The target is a putative Holliday junction resolvase: MIPPEYAYDILAIDPGTDTLGASLLRLDVRVEDIELLYAGTWHASRRYDPDGDIALGYGNRAARIQEHRRSLTTLLQEYQPQAVACETPFIGRFKQSGMALSELFSAIQTTVIDFDPTVSFLGVDNRSAKRAVGIMTSRVGKDDVRQKVLNLMNITPRNGVVLANLDEHAIDSIAVGYFAAELLFEEWRILDDHRNGKVGTKRR

The starting binder is a 116-residue nanobody (VHH): QLQLVESGGGLVQAGGSMRLSCAASGSVSLDTMGWHRQAPGKQRELVAAIFLGLTSYDDSVKGRFTISRDNTKNTVYLQMNSLKVEDTAVYYCARTELFGREPDYWGQGTQVTVSS

Modelled complex:
Amino acid sequence: MIPPEYAYDILAIDPGTDTLGASLLRLDVRVEDIELLYAGTWHASRRYDPDGDIALGYGNRAARIQEHRRSLTTLLQEYQPQAVACETPFIGRFKQSGMALSELFSAIQTTVIDFDPTVSFLGVDNRSAKRAVGIMTSRVGKDDVRQKVLNLMNITPRNGVVLANLDEHAIDSIAVGYFAAELLFEEWRILDDHRNGKVGTKRR
Amino acid sequence: QLQLVESGGGLVQAGGSMRLSCAASGSVSLDTMGWHRQAPGKQRELVAAIFLGLTSYDDSVKGRFTISRDNTKNTVYLQMNSLKVEDTAVYYCARTELFGREPDYWGQGTQVTVSS
Repeated sequence: MIPPEYAYDILAIDPGTDTLGASLLRLDVRVEDIELLYAGTWHASRRYDPDGDIALGYGNRAARIQEHRRSLTTLLQEYQPQAVACETPFIGRFKQSGMALSELFSAIQTTVIDFDPTVSFLGVDNRSAKRAVGIMTSRVGKDDVRQKVLNLMNITPRNGVVLANLDEHAIDSIAVGYFAAELLFEEWRILDDHRNGKVGTKRR
Repeated sequence: QLQLVESGGGLVQAGGSMRLSCAASGSVSLDTMGWHRQAPGKQRELVAAIFLGLTSYDDSVKGRFTISRDNTKNTVYLQMNSLKVEDTAVYYCARTELFGREPDYWGQGTQVTVSS
């Protein structure tokens, strides 16, 4: 059990227009270990009401976004994380898809702010998440990310999480969370080196 | 260019409390923010730092000082309790960019004077 003063919880999100991949990583910042307390996928396309007021009045995309906000709120209430790491949208030649993901990203950020503005929010681009788990090329099959995540040495599933049973969306969220964890561990190492090394003359 | 503006310093009696604020001109939510202090004739020293909610403190202030941030206001705070005369210094807010080893932006400083 990680002592509370050394535990840092990151809720990681892989947002899609129809699905929301999510995972909860509990970091031990002193030993750089990670407990995976939750991982799963939420399906807005299966949960929203296409005949409901939002869908009829604002369209199916708005209804799916509201379902994602509800799912995220449930996870925030359940896990009370110190940070949310969310994959940033890629806006390429297919602008319609990029705009939908940008709307969802903004809605996710707003939901976090509404829940607790002291929760840190980190955008993570797809390439950074993949590189964090050891993928160094742009040619990546879905099973490549899975295999890299399965081979991570410092992540321990908890609460009945079985990595082999997760779909690609949950797996991708773990990569997002892993980037945030590595970023946090590295920054902590840098800060700790300054304190332990007794910072001398600097900044000229 | 990022600007950092400290406020909240002044004169306080030993045992008292004071809260410093550092307002940033832009988002610093992904940066390491720190409070440093420089007493007369001494080198500037790191007092407290915060990154994504993780905090670190110099041993001389642990349990007395608390660093915090409000990302909606781009503001970092230093709550100083049980102040001692040796806490007298100019306090500086500083930003260190992600993976940076040294601060690259500093505020102008705010004087804190603790009288016995």

The site centres on a helical stretch of the target from L183 to R195, where hydrophobic L183, L184, W188, I190 and L191 mix with polar E187, D192, D193, H194 and R195. Strand residues Y8, S120, F121 and L122 and loop residue V29 complete it. Numbering runs sequentially along each chain, without an antibody scheme.

Nothing here is measured in a lab: every structure and every outcome is a computed prediction. Each round alters the best design so far, the incumbent, and is compared with it. The first incumbent has no reliable placement on the target.

## Round 1: L30->I and A49->I

With L30->I in CDR1 and A49->I in CDR2, the nanobody ranks worse than the start. One change moves a side-chain branch closer to the backbone, and the other adds bulk. Neither design docks convincingly, so contacts cannot explain the result.

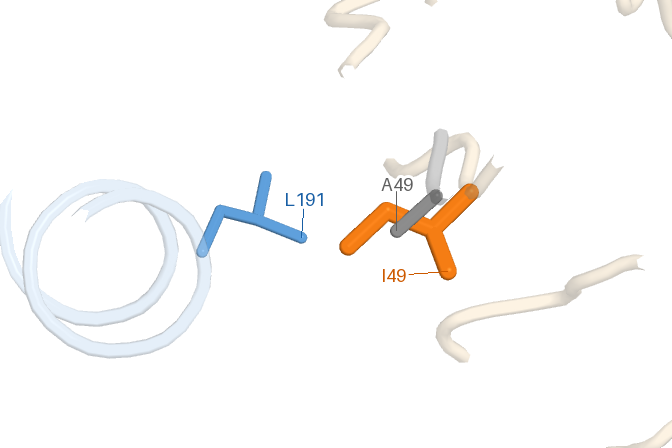
A49->I near target L191, with the old side chain in gray, the new one in orange and the target in blue. These views use one predicted model apiece and draw its polar contacts as dashes; some don't hold up in repeat predictions, and the text doesn't count them.

## Round 2: L54->I and R101->G

Pairing L54->I in CDR2 with R101->G in CDR3 is predicted to weaken binding. Isoleucine stays hydrophobic in a different shape, while glycine removes a positive charge and frees the backbone. The pose remains uncertain, and either change could be responsible.

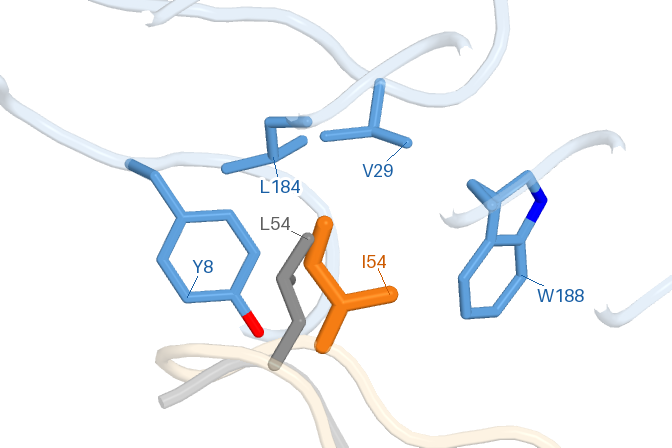
L54->I with target Y8, V29, L184 and W188.

## Round 3: G53->V and E97->H

For G53->V in CDR2 and E97->H in CDR3, the predicted effect is negative. Valine restricts a backbone that glycine leaves flexible, and histidine replaces a negative charge with a mostly neutral ring. There is no dependable interface in which to trace either effect.

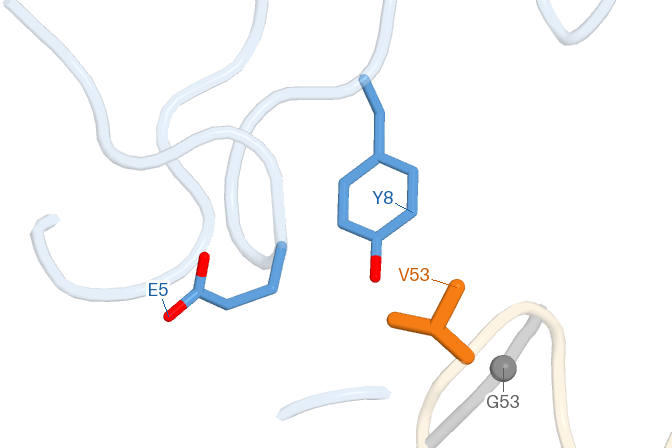
G53->V near target E5 and Y8, with the old binder laid onto the new pose.

## Round 4: F51->P and E102->D

The variant carrying F51->P in CDR2 and E102->D in CDR3 scores below the incumbent. Proline gives up an aromatic ring and a backbone hydrogen-bond donor, while aspartate shortens an acid. The first is chemically more drastic, but their effects cannot be separated.

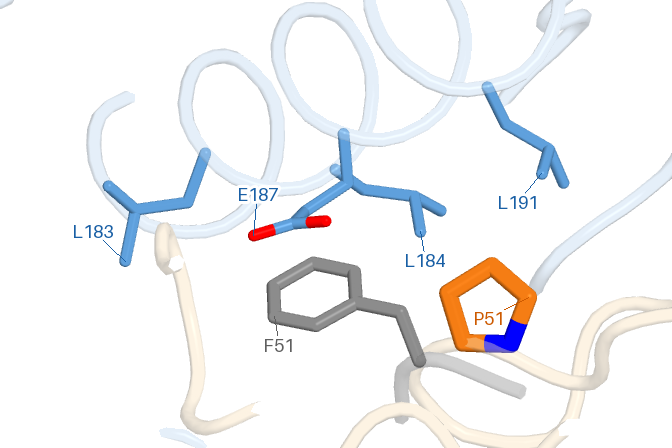
F51->P with target L183, L184, E187 and L191.

## Round 5: G53->F

On its own, G53->F ranks worse, again without a settled pose. Both larger residues tried at this CDR2 position appear in losing designs, which may mean the loop needs glycine's small size or flexibility.

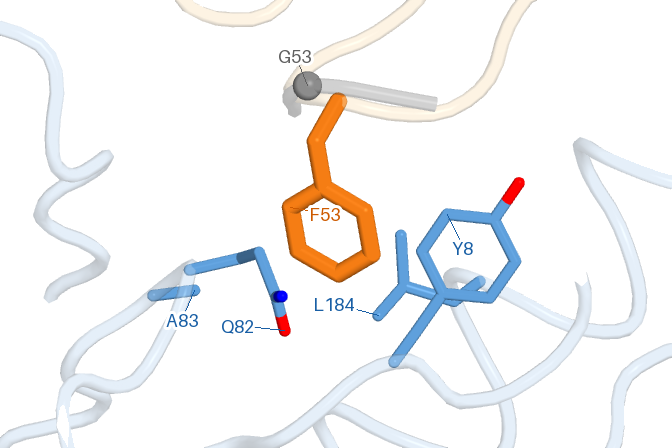
G53->F with target Y8, Q82, A83 and L184.

## Round 6: L52->D

L52->D in CDR2 is predicted to weaken binding. It replaces a hydrophobic side chain with a short acid that is costly to bury, though the placement is too uncertain to say whether burial is the problem.

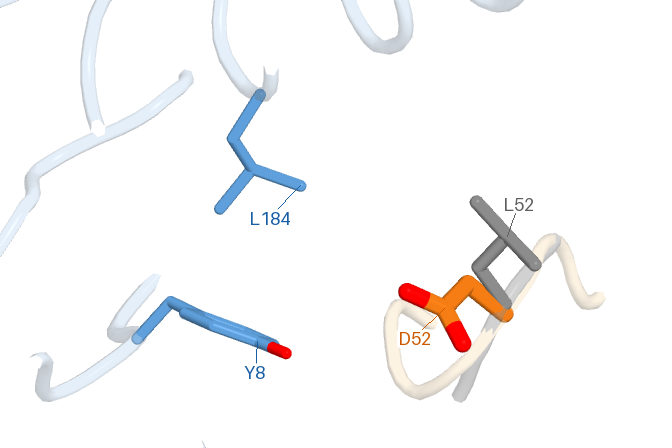
L52->D near target Y8 and L184, with the old binder laid onto the new pose.

## Round 7: F51->Q and L54->T

Together, F51->Q and L54->T score below the incumbent. Both make CDR2 smaller and more polar. Like round 6, this hints that the loop's hydrophobic surface is useful, but no trustworthy contacts back that up.

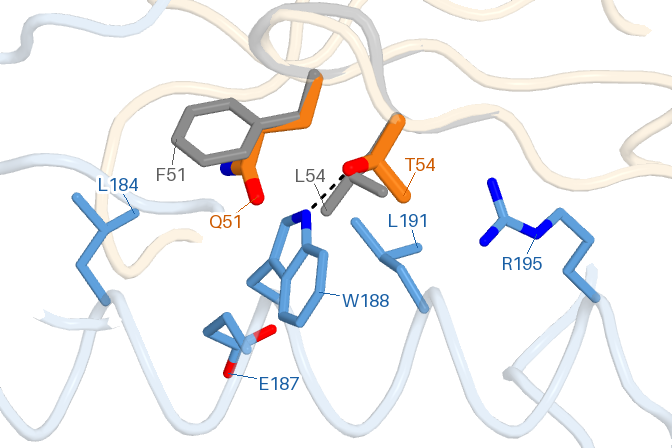
F51->Q and L54->T with target L184, E187, W188, L191 and R195, the old binder laid onto the new pose.

## Round 8: L98->R

L98->R in CDR3 leaves the ranking about the same. The variant does settle on the target, with the arginine resting against target L183. That contact brings no clear advantage, so the starting design remains the incumbent.

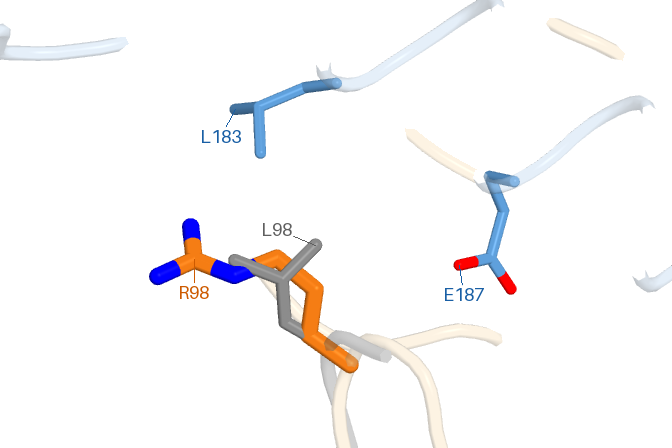
L98->R with target L183 and E187.

## Round 9: S56->F

S56->F in CDR2 is predicted to strengthen binding by a large margin. The serine version has no defined pose, whereas the phenylalanine lies against target W188, L191, D192 and R195.

These residues line one face of the helix. A phenyl ring can cover the tryptophan, the leucine and the carbon portions of the charged side chains as a small serine cannot, which probably anchors the nanobody. This lone change earns the credit and enters the incumbent.

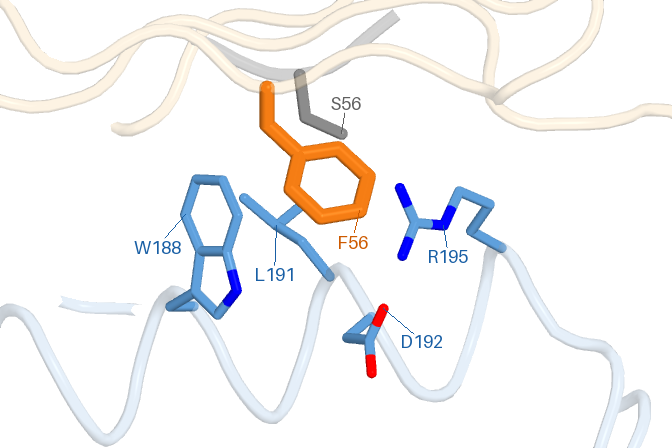
S56->F with target W188, L191, D192 and R195.

## Round 10: S29->Y and R101->Y

Adding S29->Y in CDR1 and R101->Y in CDR3 has a roughly neutral predicted effect. Binder S29 has no consistent partner, while Y29 leans on target F121 and hydrogen-bonds to its backbone. Binder Y101 keeps the arginine's backbone hydrogen bond to target H194 and adds packing against I190.

Elsewhere, binder F99 gains contacts with target E186 and E187, while binder L52 loses target L184. The added contacts do not translate into a better design, and the incumbent stays.

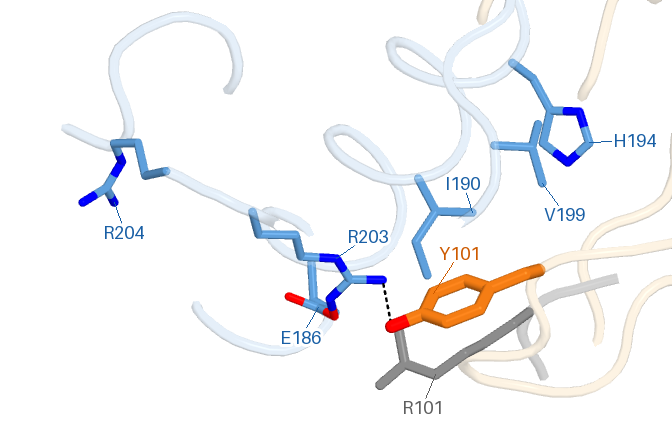
R101->Y with target E186, I190, H194, V199, R203 and R204.

## Round 11: F99->G and R101->Y

With F99->G and R101->Y, both in CDR3, the design scores above the incumbent. Glycine gives up the phenylalanine's contact with target L183, and binder L52 again loses target L184. The tyrosine retains the backbone hydrogen bond to target H194 and now spreads across I190, H194, T201 and R203.

The same tyrosine reaches less of the target in round 10, so glycine may let the loop seat the ring better. Neither change is tested alone, and both are carried forward.

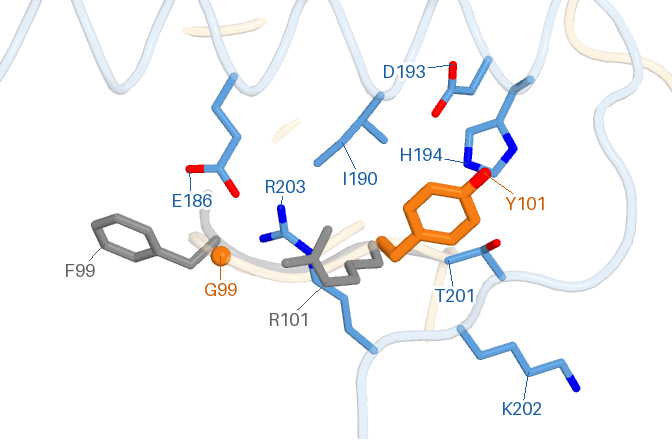
F99->G and R101->Y with target E186, I190, D193, H194, T201, K202 and R203.

## Round 12: L54->A and E102->Y

The predicted effect of L54->A with E102->Y is negative. Binder L54 nestles among target Y8, V29, L184 and W188, but alanine reaches only Y8, and binder L52 loses its backbone hydrogen bond to target S120. In CDR3, E102 only grazes target H194, T201 and K202, while tyrosine rests on V199 and K202.

Underfilling the hydrophobic cluster plausibly costs more than the tyrosine returns. Both changes are dropped.

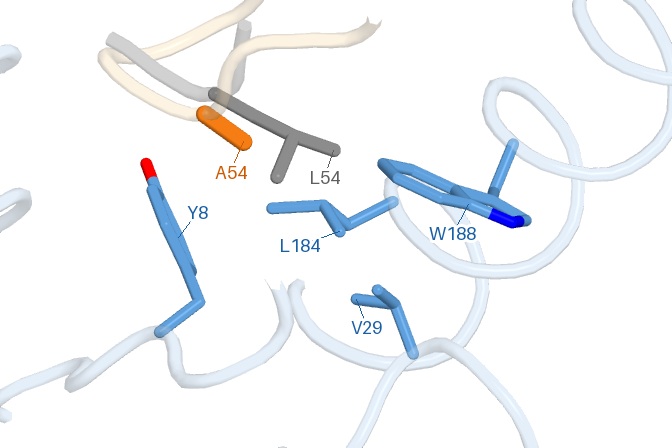
L54->A with target Y8, V29, L184 and W188.

## Round 13: L52->W and L98->N

Combining L52->W with L98->N ranks worse than the incumbent. Tryptophan keeps the backbone hydrogen bonds to target Y8 and S120, and extends the packing from S120 to Y8, L122, L183 and L184. Binder L98 merely brushes target L183, whereas asparagine meets L183 and E187 and hydrogen-bonds to the latter.

Binder F51 also gains target L191 and binder G99 bonds through its backbone to target E187, though binder T32 stops packing there. With mostly gains on view, the contacts do not explain the drop.

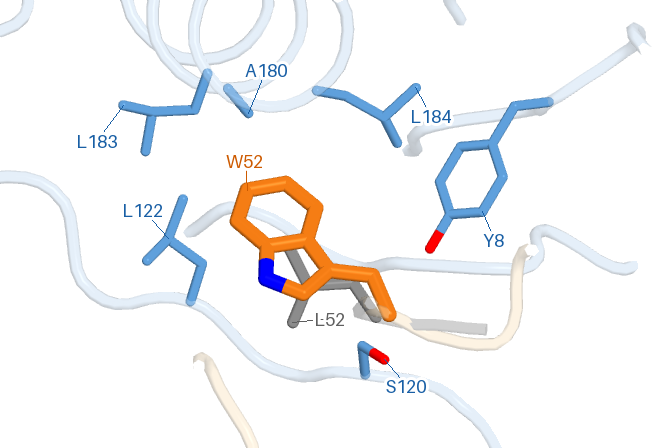
L52->W with target Y8, S120, L122, A180, L183 and L184.

## Round 14: F56->L and E97->K

F56->L and E97->K together are predicted to weaken binding. Leucine touches the same target residues as phenylalanine, and binder position 97 makes no lasting contact with either charge. Binder D59, however, loses its salt bridge to target R195. Binder T32 shifts its packing from target E187 to L191, and binder L46 picks up target H194.

The smaller leucine may seat the nanobody differently on the helix, although the lysine could contribute too.

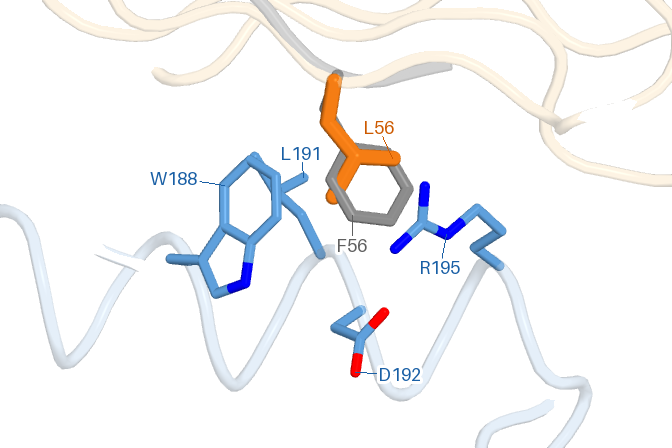
F56->L with target W188, L191, D192 and R195.

## Round 15: S29->Y and E97->K

For S29->Y with E97->K, the predicted effect is positive. Tyrosine reaches the backbone of target F121 with a hydrogen bond that the short serine does not make. Binder position 97 still has no stable partner, though reversing its charge might suit the acidic helix from a distance.

Each change has already appeared in a pair that brings no gain, so context seems to matter and neither gets sole credit. Both join the incumbent.

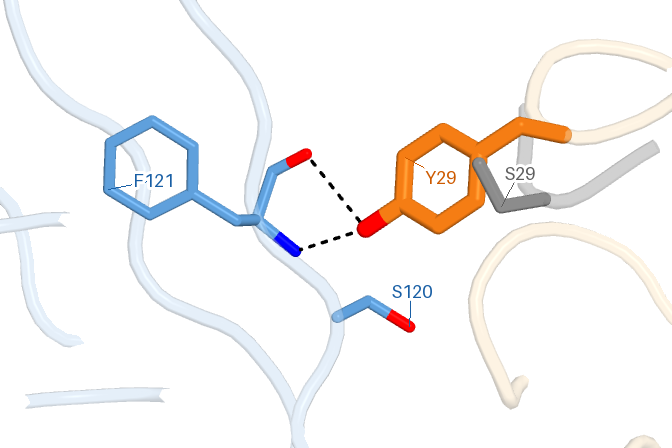
S29->Y with target S120 and F121.

## Round 16: F51->Y

F51->Y scores far below the incumbent. The phenylalanine in CDR2 sits against target L183, L184 and E187, and with one added hydroxyl the nanobody no longer has a reliable pose. The likely reading is a snug, largely hydrophobic spot with no room or partner for that polar group.

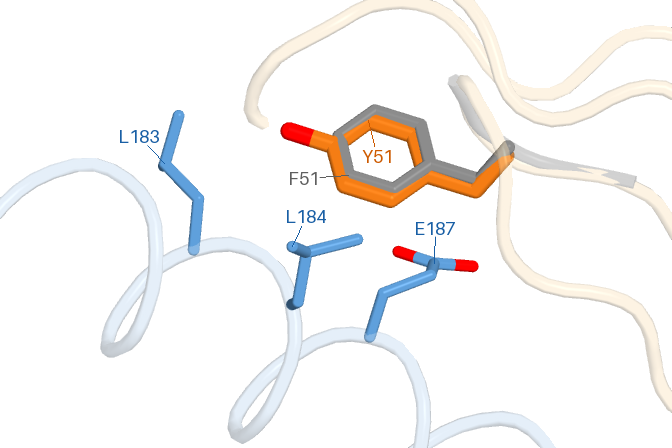
F51->Y with target L183, L184 and E187, the variant laid onto the earlier design's pose.

## Round 17: Y29->Q and G100->S

A design with Y29->Q and G100->S ranks worse. Glutamine loses the hydrogen bond to the backbone of target F121, while binder position 100 only skims target I190 before and after. Glutamine may lack tyrosine's rigid reach, but serine could also constrain CDR3.

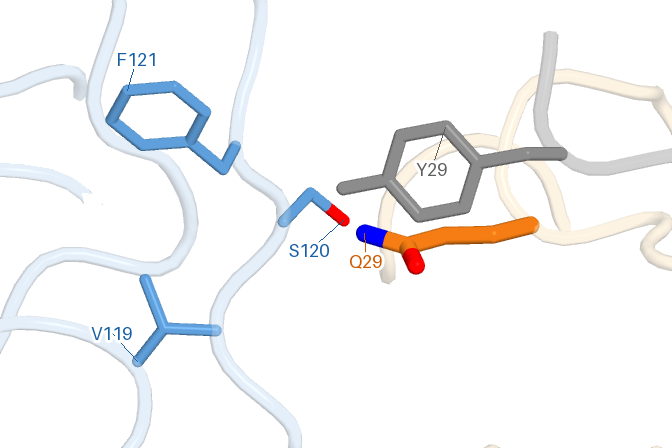
Y29->Q with target V119, S120 and F121.

## Round 18: L54->W and Y101->Q

L54->W with Y101->Q is predicted to weaken binding sharply. In the incumbent, L54 fits among target Y8, V29, L184 and W188, while binder Y101 covers target I190, D193 and H194 and bonds to H194 through its backbone. The variant cannot be placed with confidence. Tryptophan may overfill the cluster, glutamine may fail to replace the ring's broad surface, or both.

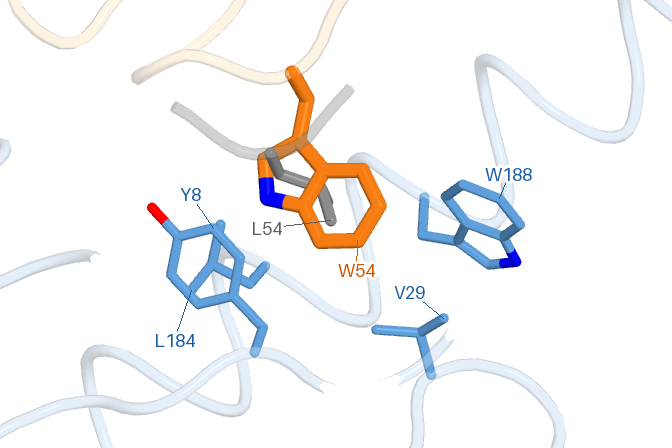
L54->W with target Y8, V29, L184 and W188.

## What this target wants

The best design comes from round 15 and ranks far better than the start, with a confidently predicted interface. It carries S29->Y, S56->F, E97->K, F99->G and R101->Y.

Its sequence is: QLQLVESGGGLVQAGGSMRLSCAASGSVYLDTMGWHRQAPGKQRELVAAIFLGLTFYDDSVKGRFTISRDNTKNTVYLQMNSLKVEDTAVYYCARTKLGGYEPDYWGQGTQVTVSS

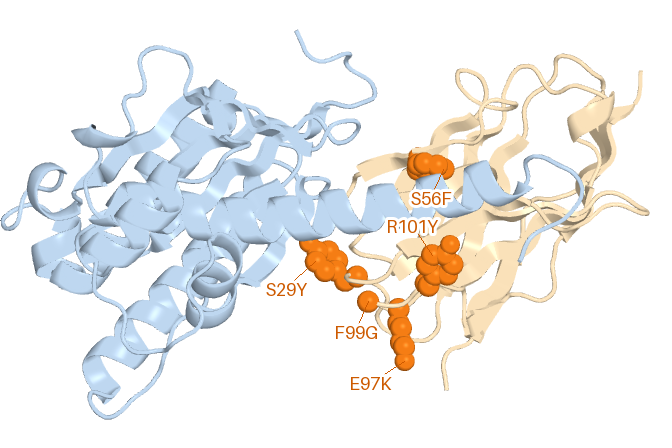
The whole final complex, with the target in pale blue, the binder in pale orange and side chains that differ from the start as orange spheres.

The predictions favor a hydrophobic, closely fitted CDR2. The clearest cases are phenylalanine at 56, over target W188, L191, D192 and R195, and phenylalanine at 51, against target L183, L184 and E187. Paired changes suggest a medium-sized leucine at 54. Binder G53 is best left alone, as is L52, whose backbone bonds to target Y8 and S120.

Around that core, the predictions favor tyrosine at 29, reaching the backbone of target F121, and tyrosine at 101, over target I190 and H194. These arrive alongside binder K97 and G99, so their individual worth is less certain. In the model, binder T32 also hydrogen-bonds to target E187 and binder A49 touches target L191. Target R195 is held by the binder's Y57 backbone and framework D59, despite the like charge of binder K62 nearby.

The predictions argue against polar side chains at binder positions 51 and 52 and, more tentatively, against resizing 54 or removing the rings at 29, 56 and 101. Extra contacts alone are a poor guide, since side chains that suit their spot appear to matter more.